Q: What is the target, and where is the site?

A: It is HPr, a phosphocarrier protein from Desulfovibrionales. The site is a largely helical surface, with nonpolar side chains bordered by polar ones. Structures and binding changes alike are computer predictions, not measurements.

Q: The target sequence is MNTTDAITKQVYIRNELGLHARPAAQIAQEAAKFSAHIKLKVGDMEADAKSVLDILSLAAARGKSITLQAHGQDAEKAVGHLERFFLDGFGES

The starting nanobody is QVQLVESGGGLVQAGGSLRLSCAVSGRTLNIIAFGWFRQAPGKEREFVAGIRISDGETYVADSAKGRFTISRDNAKNSVYLQMDSLKPEDTALYYCAALRATRKEGSDTFTIEFYWGQGTQVTVSS

In silico complex, binder last:
């Protein structure tokens, strides 16, 4: 089966400080473990989840809904892994 | 270790311009990006602009798009933030940052670290 379907999930910012330097770095580190192309989308903006600078430019605050989208052989694993990271609030209150 | 020293801050009227400089020295191995962040009184430090070393691609936060430009001069080991059309809400302590990415021992993963300067004050009067 040769399909190029993207895996998509909605995730939310749960931590008080949002996507500041520390979570941005952590997201990029975790995303880099996967070969899939991974994007974070907020409104009209999108970011490469493997790029700390892209993530920081989203300026996503607590309560923001983010579309997590991945394409590639390990896309489902990548989305699942990153979703858990968002649910944990990046280890912050 | 890498050292970052900001300069160029000051007092300016709304609508004016400033150019911030960041002198980069020390150990630069595995530095993959430079950036500018700012912190206003009572607020969190926020991203302003960044530049990727590998290809020079720049990134600017939505609040500064069209007004601020980040650049880098390798010969002078310096990073700049050109700030135009300044507004009172741009008043903040501006920090230069370097981003280091190093591969963890025996692993396919990276450790990512931020290094910070001490900041330069920008004050925009109305």
């Amino acid at each position: 089966m040769n399909t190029t379907d993207a895996i998509t999930k909605q995730v939310y910012i749960r931590n008080e400080l949002g996507l500041h330097a520390r979570p941005a770095a952590q997201i990029a580190q975790e995303a880099a473990k996967f070969s899939a192309h991974i994007k974070l989308k907020v409104g009209d903006m999108e970011a490469d989840a493997k790029s700390v600078l892209d993530i920081l430019s989203l300026a996503a605050a607590r309560g923001k809904s983010i579309t997590l989208q991945a394409h590639g052989q390990d896309a489902e694993k990548a989305v699942g892994h990153l979703e858990r990271f968002f649910l944990d609030g990046f280890g912050e209150s | 270790q890498v050292q970052l020293v900001e300069s160029g801050g000051g007092l300016v009227q709304a609508g004016g311009s400033l150019r911030l400089s960041c002198a980069v020295s020390g150990r630069t191995l595995n530095i993959i990006a430079f950036g500018w962040f700012r912190q206003a009184p009572g607020k969190e430090r926020e991203f302003v602009a960044g530049i990727r070393i590998s290809d020079g691609e720049t990134y600017v936060a939505d609040s500064a798009k069209g007004r601020f430009t980040i650049s880098r001069d390798n010969a002078k080991n310096s990073v700049y933030l050109q700030m135009d059309s300044l507004k009172p809400e741009d008043t903040a302590l501006y920090y230069c940052a370097a981003l280091r990415a190093t591969r963890k021992e025996g692993s396919d993963t990276f450790t990512i670290e931020f290094y910070w300067g001490q900041g330069t004050q920008v004050t925009v009067s109305s």

How are residues identified?

A: Numbering is sequential along each chain, without an antibody scheme. Changed residues are always the nanobody's, and the residues they touch are HPr's.

Q: The first mutant is R52M+F114Y. R52, in CDR2, grazes target S51 and L53, while F114, in CDR3, lies against A21, V52 and L56. What happens?

A: It ranks worse, and the model cannot place it reliably. Losing a charge or adding a hydroxyl beside nonpolar residues could each be responsible.

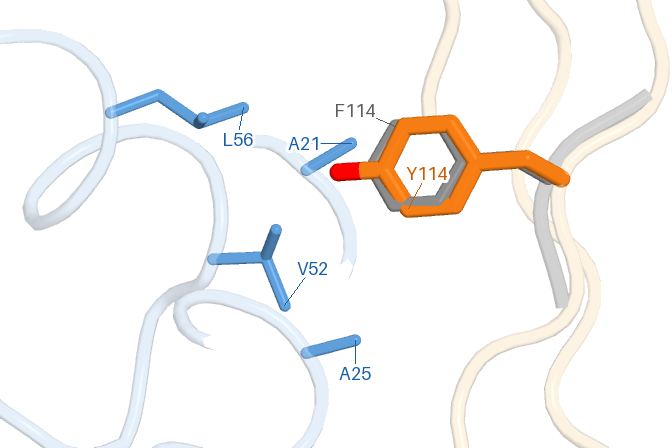
F114Y, overlaid on the earlier pose, near A21, A25, V52 and L56, with the old side chain gray, the new orange and target residues blue. Each close-up shows one of several predicted models, with close polar atoms joined by dashes; the text follows the consensus of the predictions, so the two can differ.

Q: What about Y59F+T109D? Y59, in CDR2, touches L53 and D54 and hydrogen-bonds to D54. T109, in CDR3, rests against K33.

A: Predicted binding is stronger, making this the current lead. F59 keeps both contacts without the hydrogen bond, D109 forms a salt bridge with K33, and the nanobody's F110 gains contact with Q29. The charge pairing may help, but neither change is isolated.

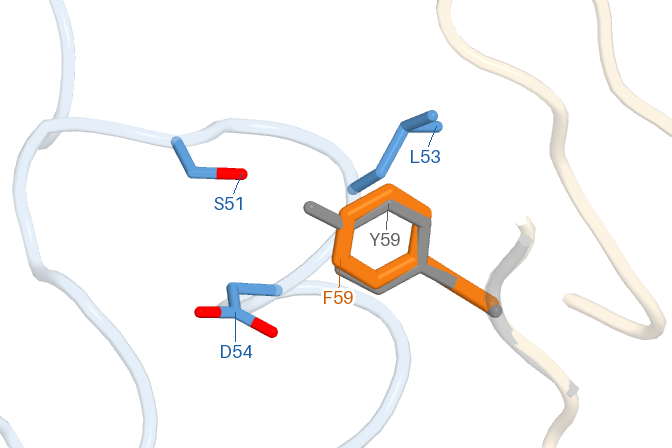
Y59F beside target S51, L53 and D54.

Q: L99, in CDR3, sits against target V52. How does L99I fare?

A: Computed binding goes up, and I99 joins the current lead. It only brushes V52 and L53, while D109 loses its salt bridge and F110 loses contact with target Q29 and A32. These contacts don't explain the gain.

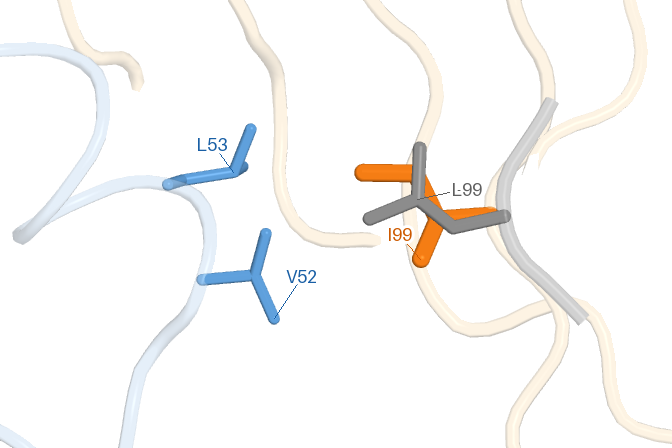
L99I with target V52 and L53.

Q: Take T111N+I112Q, both in CDR3. T111 skims Q29. I112 touches A25, A28, Q29 and V52, and its backbone hydrogen-bonds to Q29.

A: This mutant is predicted to bind far more weakly. N111 hydrogen-bonds to Q29, and Q112 to the backbone of target K50, but V52 is the only original contact left at 112. New polar bonds apparently cannot replace the lost packing and backbone bond.

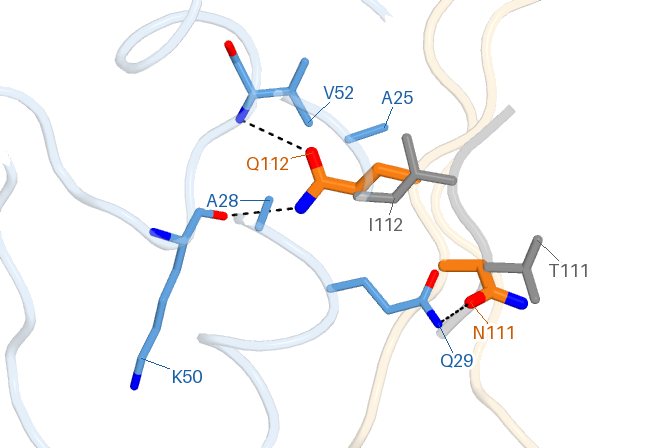
T111N+I112Q among target A25, A28, Q29, K50 and V52.

Q: And R52I alone, where arginine lightly touches target S51 and L53?

A: It ranks far worse, with no dependable placement. Such light contacts hardly explain that, though arginine's length or polarity may matter, which would also fit the methionine mutant.

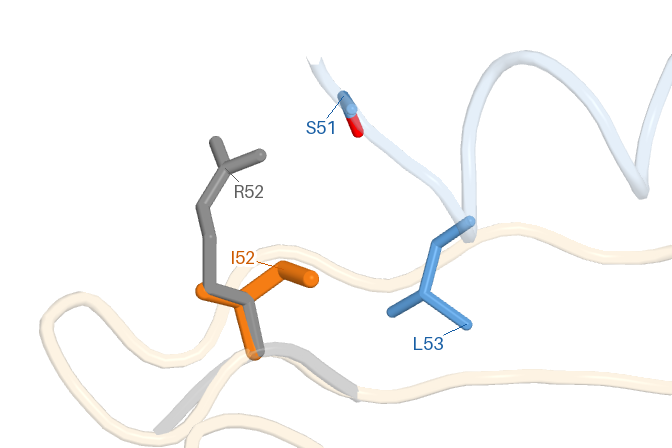
R52I, overlaid on the earlier pose, near target S51 and L53.

Q: I112W+F114L alters two neighbors of target V52, with I112 also reaching A25, A28 and Q29, and F114 reaching A21 and L56. What follows?

A: Predicted binding is much weaker, and the pose is uncertain. Both replacements are hydrophobic, so shape may be the problem: tryptophan could crowd the site, or leucine underfill it.

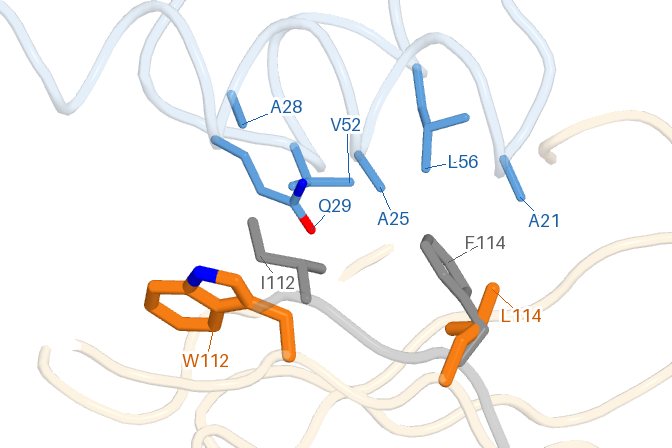
I112W+F114L, overlaid on the earlier pose, with target A21, A25, A28, Q29, V52 and L56.

Q: How about G50N+I112L? G50, in CDR2, just reaches L53, and I112 spans A25, A28, Q29 and V52.

A: Computed binding drops steeply, and no trustworthy complex emerges. Asparagine adds a polar group near L53, while leucine only rearranges isoleucine's branching. That casts more suspicion on G50N, without settling it.

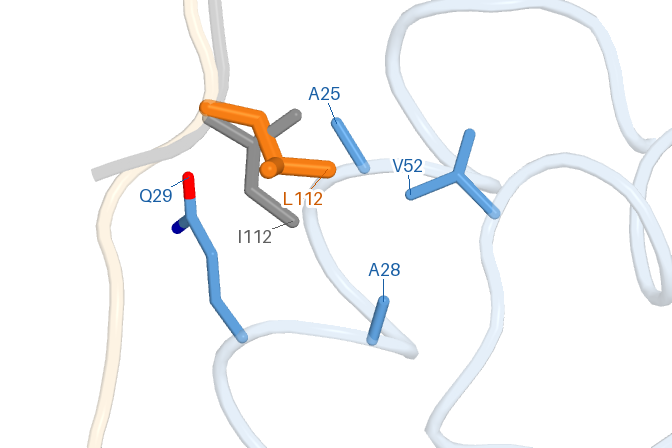
I112L, overlaid on the earlier pose, by target A25, A28, Q29 and V52.

Q: F59H+F114S replaces the rings that meet L53 and D54, and A21, V52 and L56, respectively. What is the result?

A: The mutant ranks far worse and cannot be positioned with confidence. Both changes reduce nonpolar surface, and serine probably leaves much of the patch under F114 uncovered.

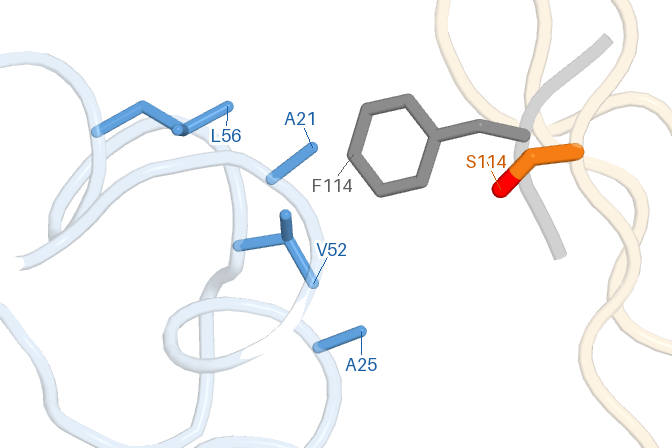
F114S, overlaid on the earlier pose, facing target A21, A25, V52 and L56.

Q: Consider A33T+F110W. The nanobody's A33, in CDR1, contacts L53, and F110 now only grazes Q29.

A: It is predicted to bind much more weakly, and its placement is unresolved. Both side chains grow, so crowding at either position is plausible.

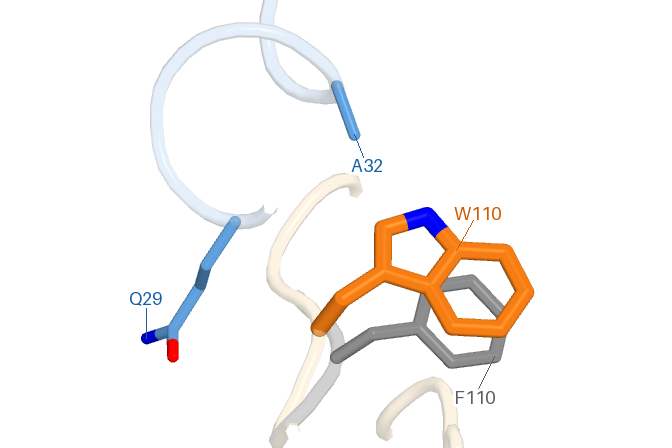
F110W near target Q29 and A32.

Q: G50 and I51, in CDR2, each brush L53. What does G50R+I51L do?

A: Computed binding goes far down. R50 and R52 now press on L53, and L51 has no lasting contact. Framework F47 loses L53 and S57, while F59 trades L53 for M45 and S57. The long arginine at 50 may displace both rings from L53.

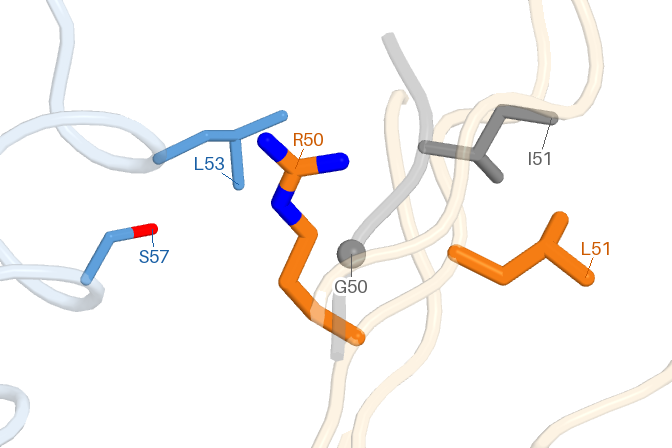
G50R+I51L with target L53 and S57.

Q: What of F114Y by itself, at the ring covering A21, V52 and L56?

A: Predicted binding is far weaker, with no reliable pose. Here one added hydroxyl is enough, probably because this nonpolar patch offers it neither room nor a hydrogen-bond partner.

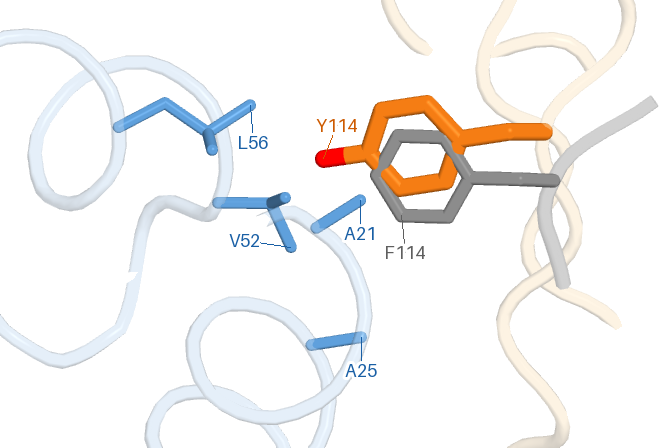
F114Y against target A21, A25, V52 and L56.

Q: And I112Q alone, replacing the isoleucine against A25, A28, Q29 and V52?

A: It ranks far worse. Glutamine only skims those residues, and the backbone bond to Q29 is gone. A polar amide seems poorly suited to a surface of alanines and valine, with or without T111N.

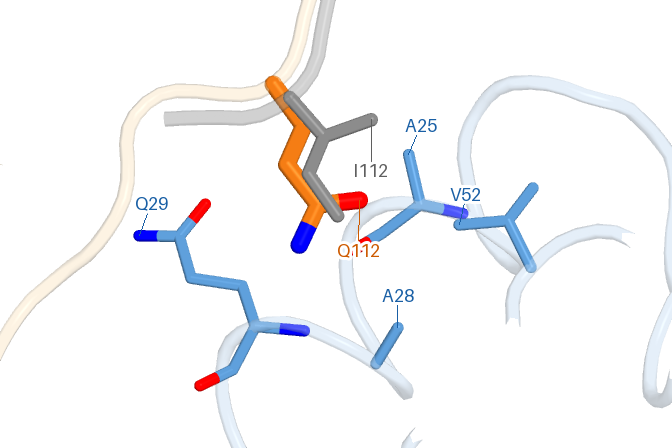
I112Q facing target A25, A28, Q29 and V52.

Q: A33G+I112L changes the alanine touching L53 and the isoleucine touching A25, A28, Q29 and V52. How does it compare?

A: It is predicted to bind more tightly and becomes the current lead. G33 only brushes L53. L112 keeps A25, Q29, V52 and the backbone bond, I99 settles against V52, and F110 regains target Q29 and A32. Removing a methyl may let the surfaces fit more closely, though credit cannot be divided. Leucine is acceptable here, pointing again toward G50N in the earlier pairing.

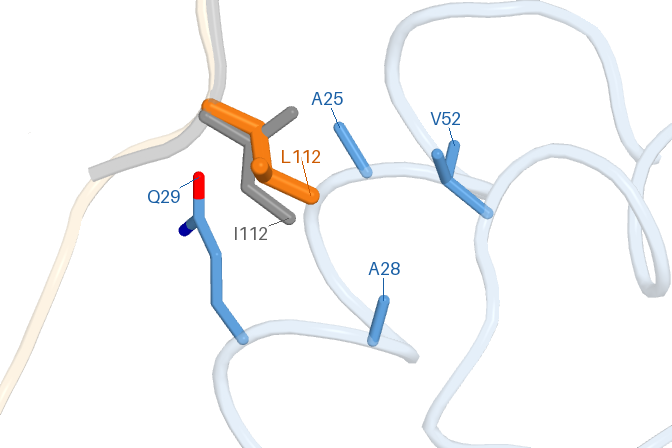
I112L beside target A25, A28, Q29 and V52.

Q: Then I32R+F59Y? I32, in CDR1, has no persistent target contact, and F59 lies against L53 and D54.

A: Computed binding falls sharply. Y59 keeps those contacts, adds S57 and restores the hydrogen bond to D54, while R32 stays off the target. The contacts don't explain the loss; arginine might disturb CDR1, but tyrosine is not cleared.

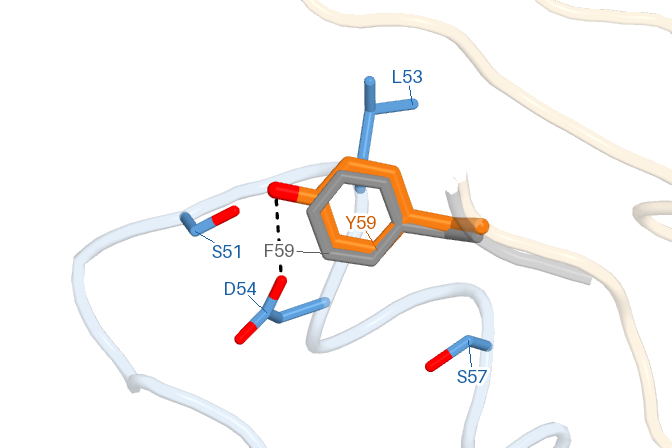
F59Y with target S51, L53, D54 and S57.

Q: K104, in CDR3, makes no regular contact with HPr. What does K104D do?

A: It ranks about the same, so the current lead stays. Aspartate is also out of contact, which probably explains why reversing the charge matters so little.

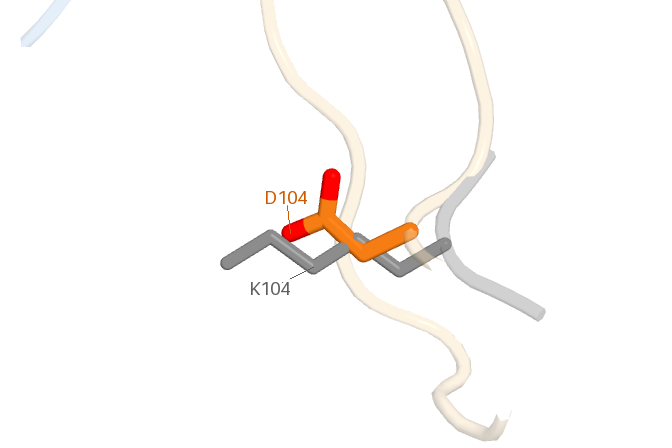
K104D, with no target residue close enough to be drawn.

Q: In D109V+F114L, D109 only lightly touches K33, and F114 covers A21, V52 and L56. What is predicted?

A: Predicted binding is much weaker, and the complex is uncertain. Both mutants containing F114L fare this way, suggesting that leucine cannot replace the broad ring, although losing aspartate may contribute.

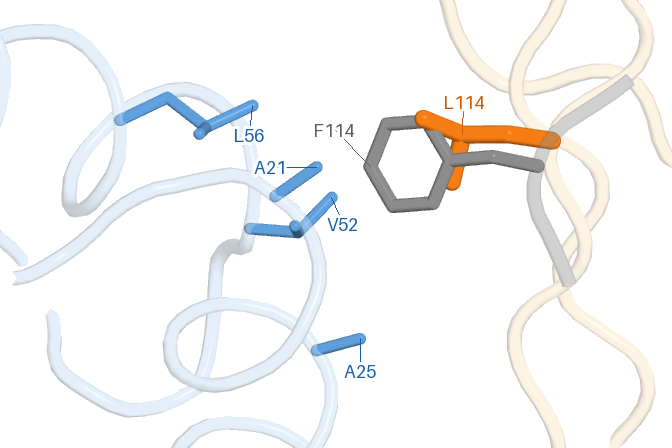
F114L near target A21, A25, V52 and L56.

Q: What about E57K+F110I? E57, in CDR2, has no stable contact, and F110 rests on target Q29 and A32.

A: Computed binding is essentially unchanged, and neither change is kept. K57 only grazes D54, despite their opposite charges. I110 preserves both contacts, so a ring seems unnecessary there.

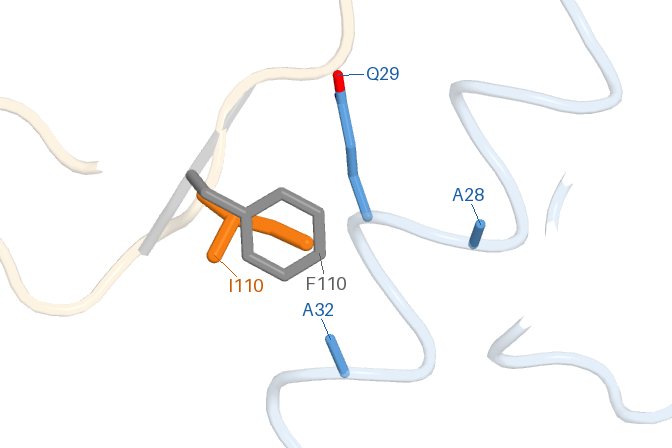
F110I by target A28, Q29 and A32.

Q: And E105P+F110I? E105, in CDR3, stays clear of HPr, while F110 meets target Q29 and A32.

A: This ranks roughly level with the current lead, which stands. P105 also stays clear, and I110 again holds both contacts, consistent with some tolerance at this position.

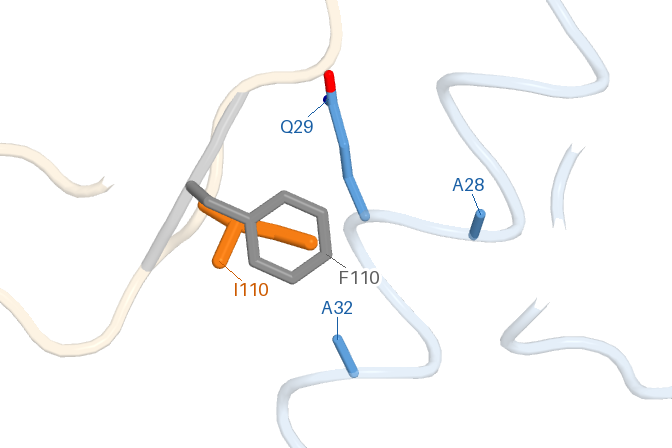
F110I alongside target A28, Q29 and A32.

Q: Which design is best overall?

A: The one carrying A33G+Y59F+L99I+T109D+I112L, which ranks far better than the start and has a confidently predicted interface. Its sequence is QVQLVESGGGLVQAGGSLRLSCAVSGRTLNIIGFGWFRQAPGKEREFVAGIRISDGETFVADSAKGRFTISRDNAKNSVYLQMDSLKPEDTALYYCAAIRATRKEGSDDFTLEFYWGQGTQVTVSS

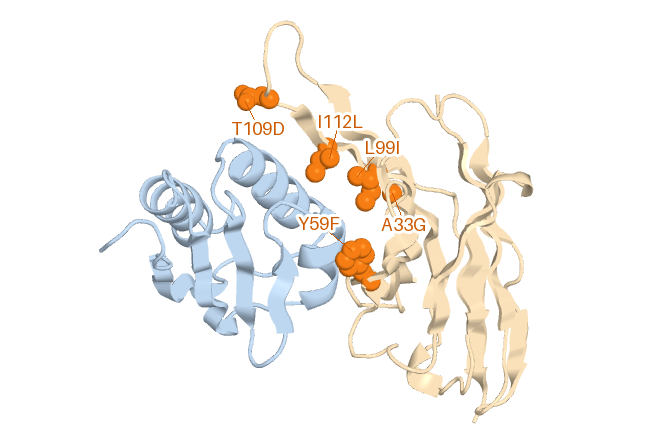
The final complex, with the target pale blue, the nanobody pale orange and side chains differing from the start as orange spheres.

Q: What does this target want from a binder?

A: The predictions favor closely fitted nonpolar side chains around target V52, L53 and L56. That means phenylalanine at nanobody position 114, leucine or isoleucine at 112 with its backbone bond to Q29, and isoleucine at 99. F59 covers L53 and D54, while phenylalanine or isoleucine serves at 110. Framework F37 and F47 meet L56, and E44 meets L17, though no mutant changes them.

They also favor keeping R52, which hydrogen-bonds to target S51 in the final design, and, more tentatively, small residues at 33 and 50. D109 remains, but its salt bridge does not last. The clearest changes to avoid are F114Y, I112Q and R52I. Mutants with tryptophan at 110 or 112, or smaller residues at 114, also rank far worse, though always with a second change. Extra hydrogen bonds alone are no guarantee of stronger predicted binding.